# Antibody variants against a Pseudomonas DUF3077 protein

The starting design was an antibody Fv set against a helical surface of a DUF3077 domain-containing protein from Pseudomonas.

Target: MIKPSPNPPAPESEENTGTPHRPCPIFTIRPDVDSETLLVHAYETLASANVMATELSSILTGPTCNLTLGIQQMIVLAQLSVNRVLDQLDSPQ

Starting design: VH: QVQLVQSGAEVKKPGASVKVSCKASGYTFTSYPIHWVRQAPGQGLEWVGWINAGPGNTFYAQKFRGRVTMTRDTSISTAYMELSRLRSDDTAVYYCARSPSPFAFTYFLYWGRGTLVTVSS VL: QAVLTQPPSVSGAPGQRVTISCTGSSSDIGGDFLVHWYQQLPGTAPKLLIYGNRLRASGVPDRFSGSKSGTSASLAITGLQAEDEADYYCQSFDPSTQTWVFGGGTQLTVL

Here is the predicted structure of the unmutated complex.
């Protein structure tokens, strides 16, 4: 019996965010959040994914582990790119 | 609202073990790793490792591998750090810390007040 | 292994500007990683001041500012006040070793 059931982490609690005013996700977010803040968030998300990939690879073997490590390398390349843009924003030129 | 409450100070002899606790409140405990950071008297901050409070997996700084064990009890929202074969240079304040969100954890926003562990003959 | 180097101490008079540097030990550090800053008042836990090189944590006055160029980051404090006397730490995450790395710390004395 095959049970390919990739269970996600415990679902996000929609009730935990049910009362706070959240901006509509389909509104344009540009005026409320500057590019630097968005890029820092993107870098942090990539760093989280990097750590999750390490956690996953520690319990995998063979081709599946190699695939996970390959995904991790792509995450690192994205982190480098985001950091390069952040450095450019900090340049006085 | 987020609070990390740590156990009280400990005095130990060399060769013993110590177990420090960090009780979390004000958030979903199983959604965040708990990090441990120590500070020897008059010295700087040193990262020890983390535990992912949900699945329970851990990652330790190389310096502490083989001597540190991090665990948690999800029923009481409490993380633990145990350090064995204590030496005098393990005398430090041990902090638990948490990142701002589950997807932004390269830095620490919430800190416990610290637990002083003193190792003396 | 990543190392972040800070001066052991800096000092300034009230009202002046001071800066605290944080330099990575290699091109893989500082240049590729975000730098965060903490203030530690005597007898207290560290408090986040700056994250993501330049972003101020909630409630931190704008006289605290961060910057980064290449492998070197800097914390600047303008309008120096007596209560700014504390230890200051920079910190980064090194994705290659999966470690959280702190600088050695800088003791700020307000004269």
């Amino acid at each position: 019996m095959i049970k390919p059931s990739p269970n996600p982490p415990a679902p996000e609690s929609e009730e935990n965010t049910g009362t706070p005013h959240r901006p509509c996700p389909i509104f344009t977010i540009r005026p409320d959040v500057d590019s630097e803040t968005l890029l820092v968030h993107a870098y942090e998300t990539l760093a989280s994914a990097n750590v999750m990939a390490t956690e996953l690879s520690s319990i995998l073997t063979g081709p599946t582990c190699n695939l996970t490590l390959g995904i991790q390398q792509m995450i690192v390349l994205a982190q480098l790119s985001v950091n390069r843009v952040l450095d450019q924003l900090d340049s006085p030129q | 609202q987020v609070q990390l409450v740590q156990s009280g100070a400990e005095v130990k002899k060399p060769g013993a073990s110590v177990k420090v606790s960090c009780k979390a409140s004000g958030y979903t405990f199983t959604s965040y790793p708990i990090h441990w950071v120590r500070q020897a008297p008059g010295q700087g901050l040193e990262w020890v490792g983390w535990i992912n409070a949900g699945p329970g997996n851990t990652f330790y700084a190389q310096k502490f591998r083989g001597r540190v064990t991090m665990t948690r009890d999800t029923s009481i929202s409490t993380a633990y750090m145990e350090l064995s074969r204590l030496r005098s240079d393990d005398t430090a304040v041990y902090y638990c810390a948490r990142s701002p969100s589950p997807f932004a954890f390269t830095y620490f926003l919430y800190w416990g007040r610290g637990t002083l562990v003193t190792v003396s003959s | 292994q990543a190392v972040l180097t800070q001066p052991p101490s800096v000092s300034g008079a009230p009202g002046q500007r001071v800066t605290i540097s944080c330099t990575g030990s290699s091109s893989d550090i500082g240049g590729d990683f975000l730098v965060h800053w903490y203030q530690q008042l005597p007898g207290t836990a560290p408090k986040l001041l700056i994250y993501g090189n330049r972003l101020r944590a909630s409630g931190v006055p704008d006289r605290f500012s961060g910057s980064k160029s290449g492998t070197s980051a800097s914390l600047a404090i303008t309008g120096l006040q007596a209560e700014d006397e504390a230890d200051y730490y920079c910190q980064s995450f090194d994705p290659s070793t999966q470690t959280w790395v702190f600088g050695g710390g800088t003791q700020l004395t307000v004269l």

Residues are numbered sequentially along each chain. All structures and binding effects were computed, not measured.

The heavy-chain CDR-H3 loop gathered around target E44, while heavy-chain W50 and N57 reached target V51 and E55. Light-chain L34 lay against target Y43, and light-chain R54 and K68 formed salt bridges with an acidic target patch of E36, D87 and D90. Each mutant was compared with the reference, meaning the best design so far.

## 1. Heavy-chain P55T and light-chain D32G

The predicted outcome of these swaps was a gain of affinity. Heavy-chain T55 hydrogen-bonded to target E55, offering a donor that proline lacked, and heavy-chain N52 joined it. Light-chain position 32 exchanged contacts with target Y43 and L80 for a backbone hydrogen bond to target N83. Either swap may have helped, and both entered the reference.

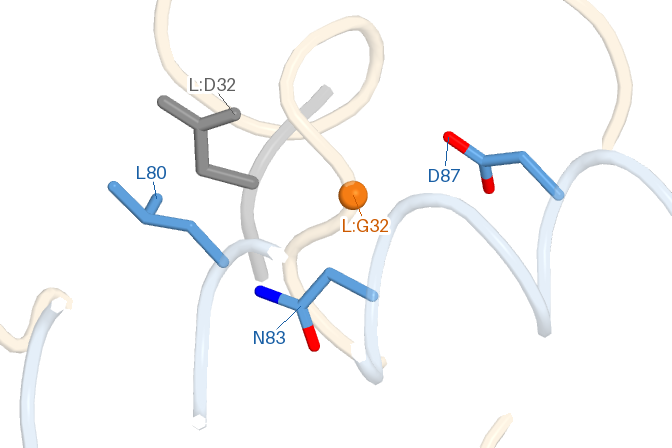
Light-chain D32G near target L80, N83 and D87, with the old side chain gray, the new residue orange and target residues blue. Each close-up shows one of several predicted models, with close polar atoms joined by dashes; some don't hold up in repeat predictions, and the text doesn't count them.

## 2. Light-chain G30Y/R54H

With these swaps, the modelled complex was about as stable as before. Light-chain H54 lost arginine's salt bridges to target E36 and D90, but still touched E36 and hydrogen-bonded to target T37, perhaps compensating. Light-chain Y30 found no lasting partner. The reference stood.

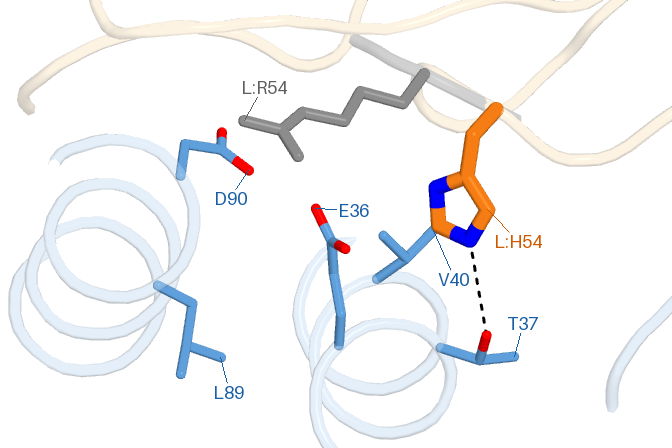
Light-chain R54H near target E36, T37, V40 and D90.

## 3. Heavy-chain P102G

This mutant was expected to bind about as tightly as the reference. Proline's backbone had hydrogen-bonded to target S48, which glycine only brushed, suggesting that this bond contributed little. The swap was not kept.

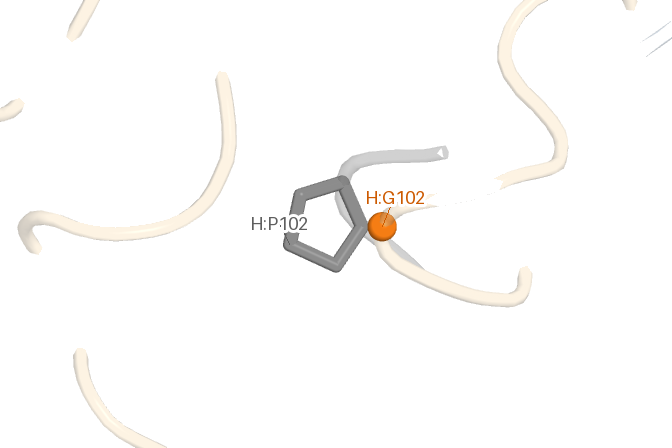
Heavy-chain P102G, with no target residue close enough to draw.

## 4. Heavy-chain Y107V and light-chain R54S

These swaps appeared to leave predicted binding unchanged. Heavy-chain V107 lost most of tyrosine's contact with target E44, and light-chain S54 replaced the salt bridges with a hydrogen bond to target E36. The pose shifted, and new contacts from heavy-chain F105 to target S48 and M52 may have offset the losses. Neither swap was retained.

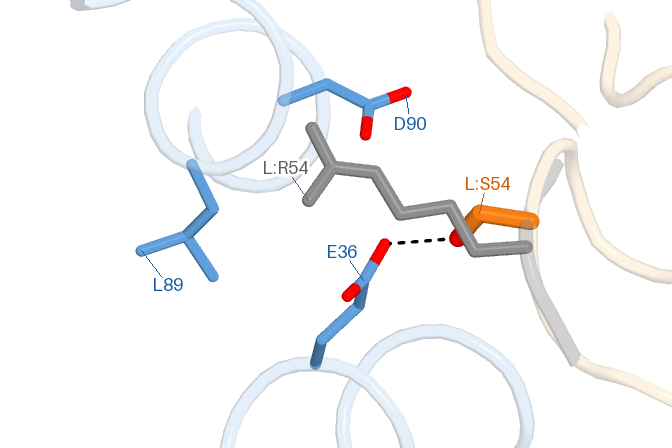
Light-chain R54S near target E36, L89 and D90.

## 5. Heavy-chain F105P

For this swap, the prediction was a large gain of affinity. Phenylalanine had touched target S48 and V51, with a backbone hydrogen bond to target E44. Proline instead nestled against target E44, A47 and S48, while light-chain P95 and Q98 engaged target N50. The compact ring probably fitted the helix closely and steadied CDR-H3. This mutant became the reference.

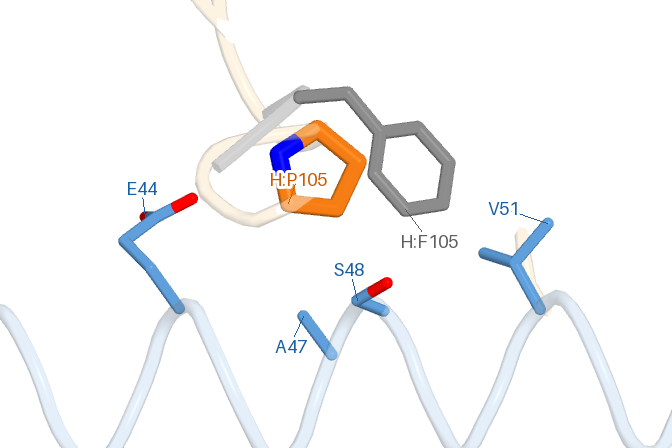
Heavy-chain F105P near target E44, A47, S48 and V51.

## 6. Heavy-chain P105Y and light-chain G52P

With this pair, the complex was predicted to be far less stable, and no reliable pose emerged. Tyrosine may have been too bulky for proline's place beside target A47. Alternatively, proline may have strained CDR-L2 where light-chain G52 had grazed target V40. Both swaps were dropped.

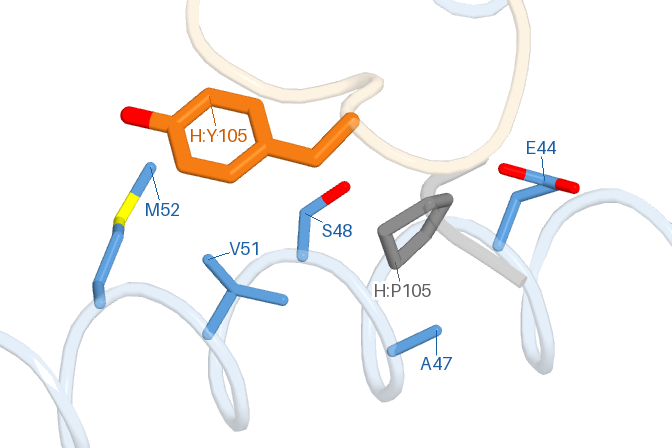
Heavy-chain P105Y with target E44, A47, S48, V51 and M52.

## 7. Heavy-chain A104M and light-chain N53H

The antibody was expected to bind about as tightly with these swaps. Heavy-chain M104 kept alanine's contact with target E44 and also reached target H41. Light-chain H53 turned a faint contact with target N83 into a hydrogen bond, but light-chain G31 and K68 lost theirs to that residue, suggesting an even exchange. The reference remained.

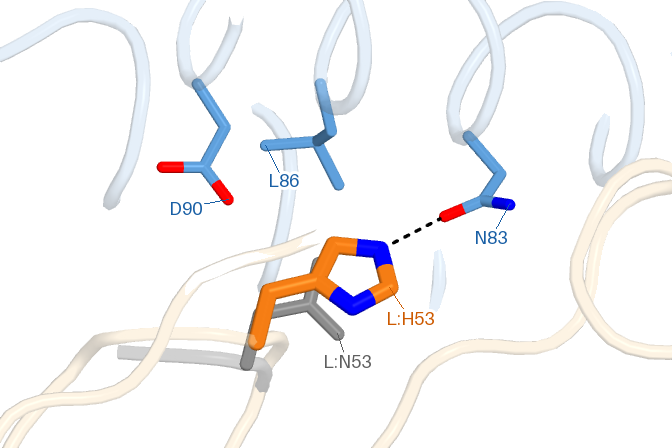
Light-chain N53H near target N83, L86 and D90.

## 8. Light-chain F33E

This swap appeared to impair modelled binding. Glutamate, like phenylalanine, only skimmed target Y43 and N83, so it may have introduced charge without a compensating interaction. Light-chain G31 lost its bond to target N83, but that had also happened in mutant 7 without a net penalty. The swap was set aside.

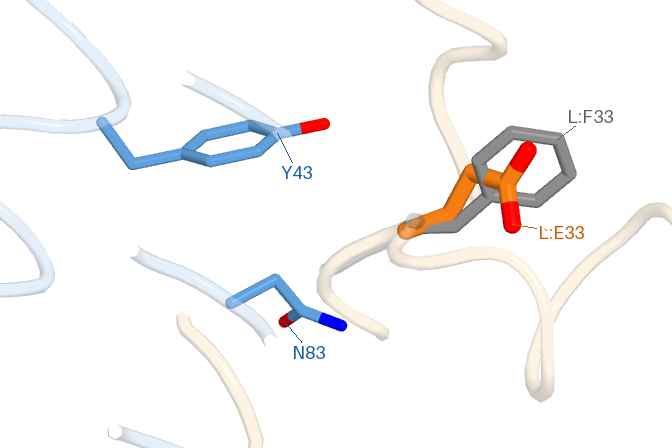
Light-chain F33E near target Y43 and N83.

## 9. Heavy-chain P105Q and light-chain R54E

The computed outcome was a large loss of affinity, and the antibody could not be placed with confidence. Glutamine removed the proline ring that had rested on the target helix, while glutamate may have repelled target E36 and D90, formerly arginine's partners. The effects could not be separated, and the reference stood.

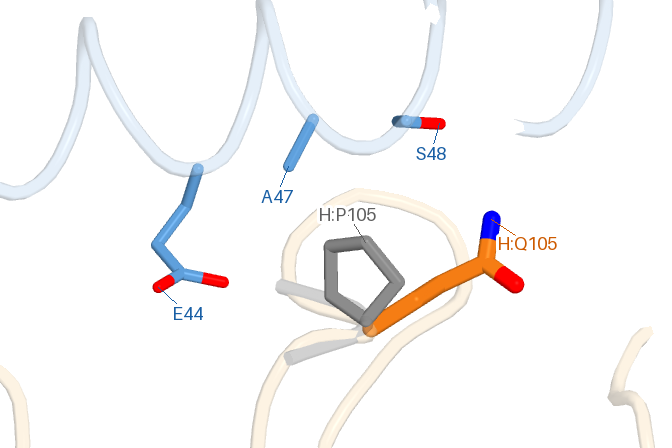
Heavy-chain P105Q laid onto the reference pose, beside target E44, A47 and S48.

## 10. Heavy-chain F59W and light-chain F33R

These swaps made the modelled complex less stable. Heavy-chain F59 had covered target T54, E55 and S58, whereas tryptophan retained only T54, perhaps because its larger ring fitted poorly. Light-chain R33 stayed as loosely engaged with target Y43 and N83 as phenylalanine had been. Either could have been responsible, and neither was kept.

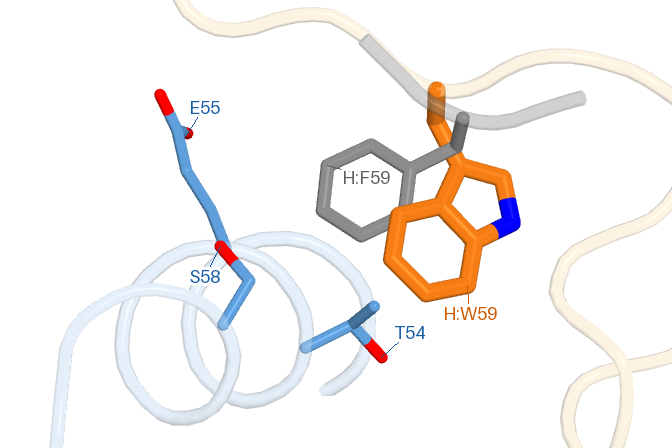
Heavy-chain F59W near target T54, E55 and S58.

## 11. Heavy-chain T55L and light-chain L34F

This mutant was expected to bind far less tightly. Heavy-chain T55 only grazed target E55 in the reference, and leucine lost even that. Light-chain F34 extended leucine's contact with target Y43 to target V40 and L86, but light-chain F93 left target V51. The added bulk may have disturbed the fit, although the contacts did not settle the cause. The pair was discarded.

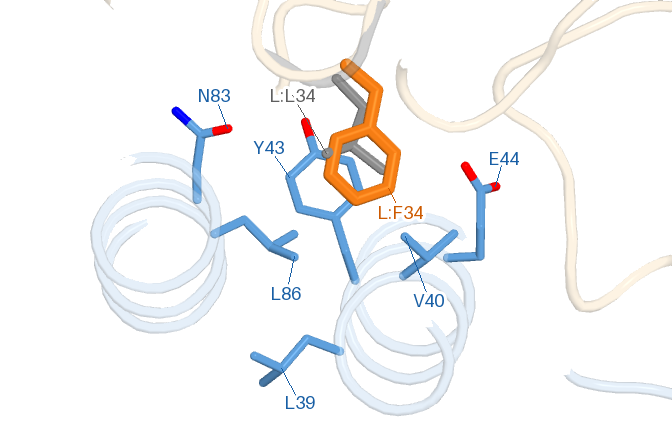
Light-chain L34F near target V40, Y43, E44 and L86.

## 12. Light-chain R54Y/S96D

These swaps appeared to impair predicted binding severely. Light-chain Y54 still touched target E36 and D90, with hydrogen bonds to target E36 and the L86 backbone replacing the salt bridges. Light-chain D96 lost serine's faint contact with target V76. Mutants 2 and 4 had tolerated losing those bridges, so tyrosine's bulk or aspartate's charge near an acidic target seemed likelier causes. The reference was unchanged.

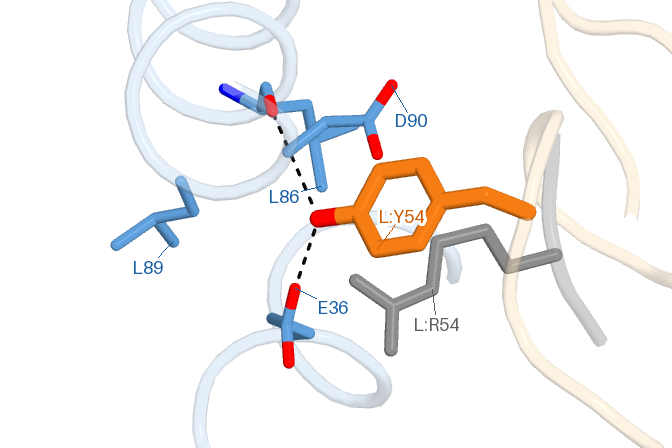
Light-chain R54Y near target E36, L86, L89 and D90.

## 13. Heavy-chain F103T

The prediction for this swap was essentially no change in affinity. Both residues made only glancing contact with target E44, T45 and S48, suggesting that the aromatic ring was dispensable. Threonine was not carried forward.

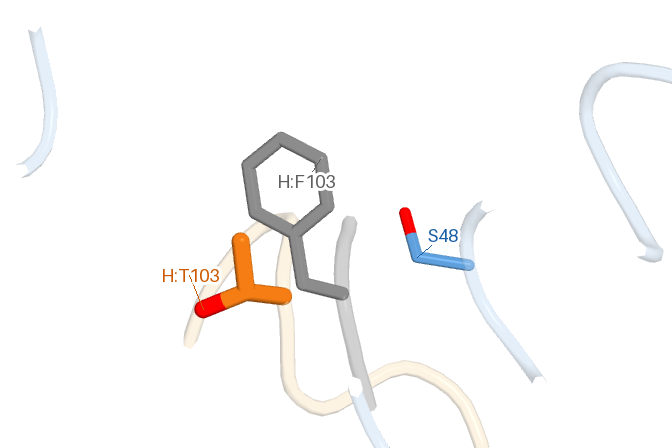
Heavy-chain F103T near target S48.

## 14. Light-chain N53Y/S96Y

With both tyrosines, the complex was computed to be about as stable as before. Previously marginal positions became engaged: light-chain Y53 met target N83 and L86, and light-chain Y96 met target V76 and L80. Light-chain G31 and K68 lost their hydrogen bonds to target N83, possibly cancelling the benefit. The reference stood.

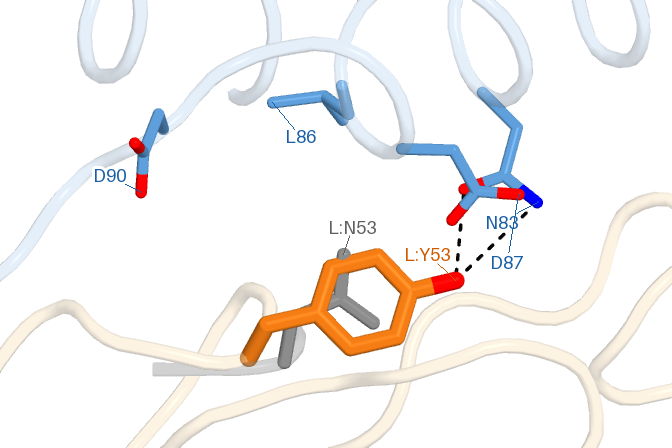
Light-chain N53Y near target N83, L86, D87 and D90.

## 15. Light-chain L34D/S96T

This mutant was expected to bind far less tightly and yielded no dependable pose. Light-chain L34 had rested against target Y43, where burying a charged aspartate would probably be costly. Light-chain S96 had scarcely reached target V76, although a contribution from threonine could not be excluded. Both swaps were dropped.

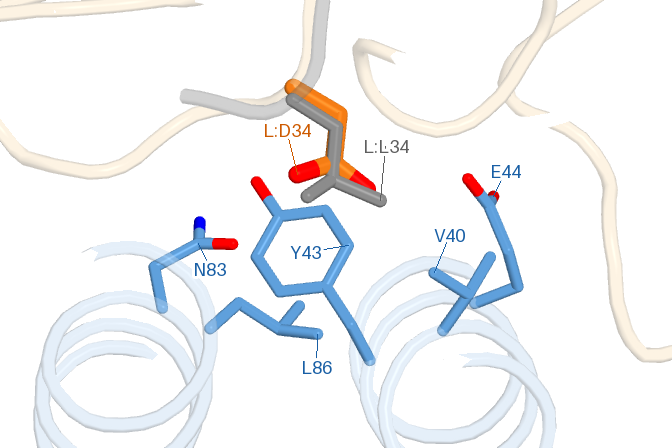
Light-chain L34D with target V40, Y43, E44, N83 and L86.

## 16. Heavy-chain P33L/F103V

These swaps appeared to improve modelled binding. Heavy-chain L33 just reached target V51, whereas proline had lacked a steady partner, and heavy-chain V103 remained as peripheral as phenylalanine. Elsewhere, light-chain P95 gained contact with target Q79, and light-chain R54 lost packing against target D90. These small changes did not clearly explain the result. The mutant became the reference.

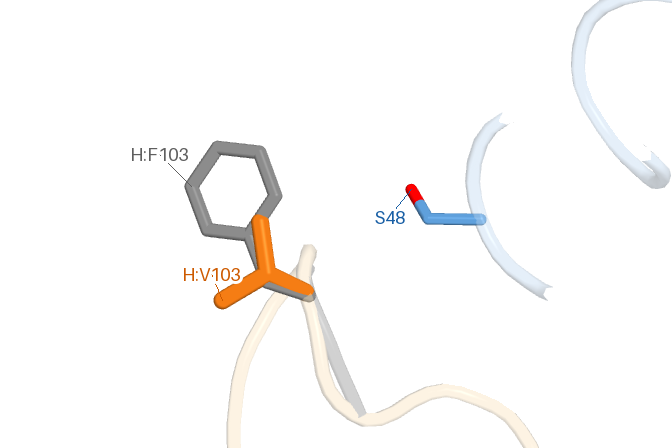
Heavy-chain F103V near target S48.

## 17. Light-chain G32I/F33E

The predicted outcome was a gain of affinity. Both positions had been only loosely engaged. Now the light-chain I32 backbone hydrogen-bonded to target N83, while light-chain E33 lay against target Y43 and N83 and hydrogen-bonded to the tyrosine. Light-chain R54 moved a salt bridge from target D90 to target D34.

F33E alone had been unfavorable in mutant 8, so isoleucine may have positioned the loop to give glutamate a partner, though the heavy chain had also changed since then. Both swaps were kept.

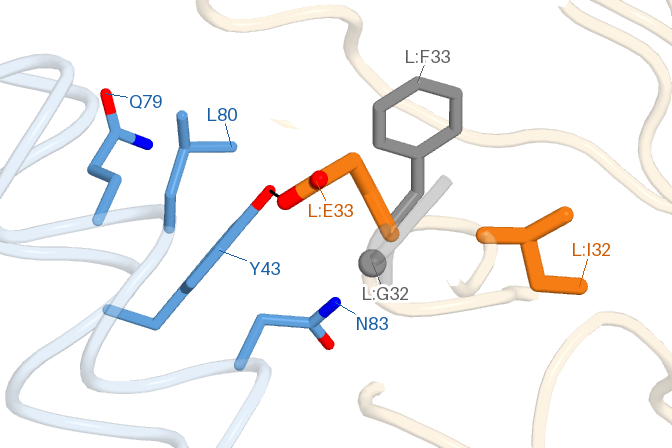
Light-chain G32I/F33E near target Y43, Q79, L80 and N83, with the previous binder laid onto the new pose.

## The final design

Mutant 17 was the best overall, with far better predicted binding than the start. It differed from the start by heavy-chain P33L/P55T/F103V/F105P and light-chain D32I/F33E.

Final design: VH: QVQLVQSGAEVKKPGASVKVSCKASGYTFTSYLIHWVRQAPGQGLEWVGWINAGTGNTFYAQKFRGRVTMTRDTSISTAYMELSRLRSDDTAVYYCARSPSPVAPTYFLYWGRGTLVTVSS VL: QAVLTQPPSVSGAPGQRVTISCTGSSSDIGGIELVHWYQQLPGTAPKLLIYGNRLRASGVPDRFSGSKSGTSASLAITGLQAEDEADYYCQSFDPSTQTWVFGGGTQLTVL

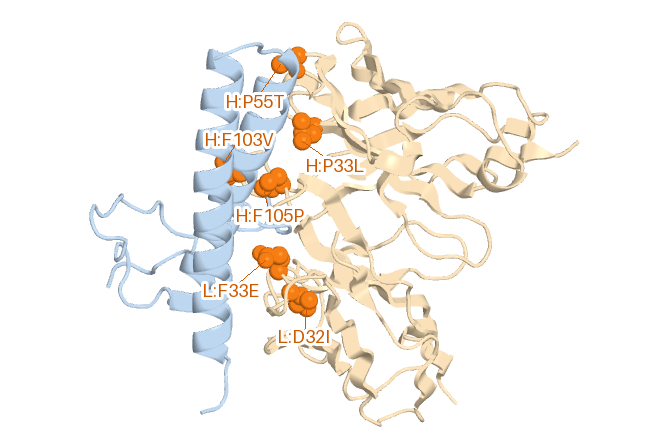
The final complex, with the target pale blue, the binder pale orange and side chains that differ from the start as orange spheres.

## What the target wants from a binder

The predictions favored a compact proline at heavy-chain 105 against target E44, A47 and S48, with heavy-chain T106 hydrogen-bonding to E44. In the preferred design, polar heavy-chain N52, T55 and N57 surrounded target E55, while aromatic heavy-chain W50 and light-chain F93 and W100 covered target V51.

Around target Y43 and N83, they favored a medium-sized hydrophobic leucine at light-chain 34, and glutamate at light-chain 33 when accompanied by isoleucine at 32. Basic light-chain R54 and K68 complemented the acidic patch, although the arginine was replaceable in some mutants.

The predictions argued against replacing heavy-chain P105, putting bulk or charge at light-chain 34, or adding acidic residues without partners, though most of that evidence came from paired swaps. Extra contacts from larger side chains did not by themselves bring better predicted binding.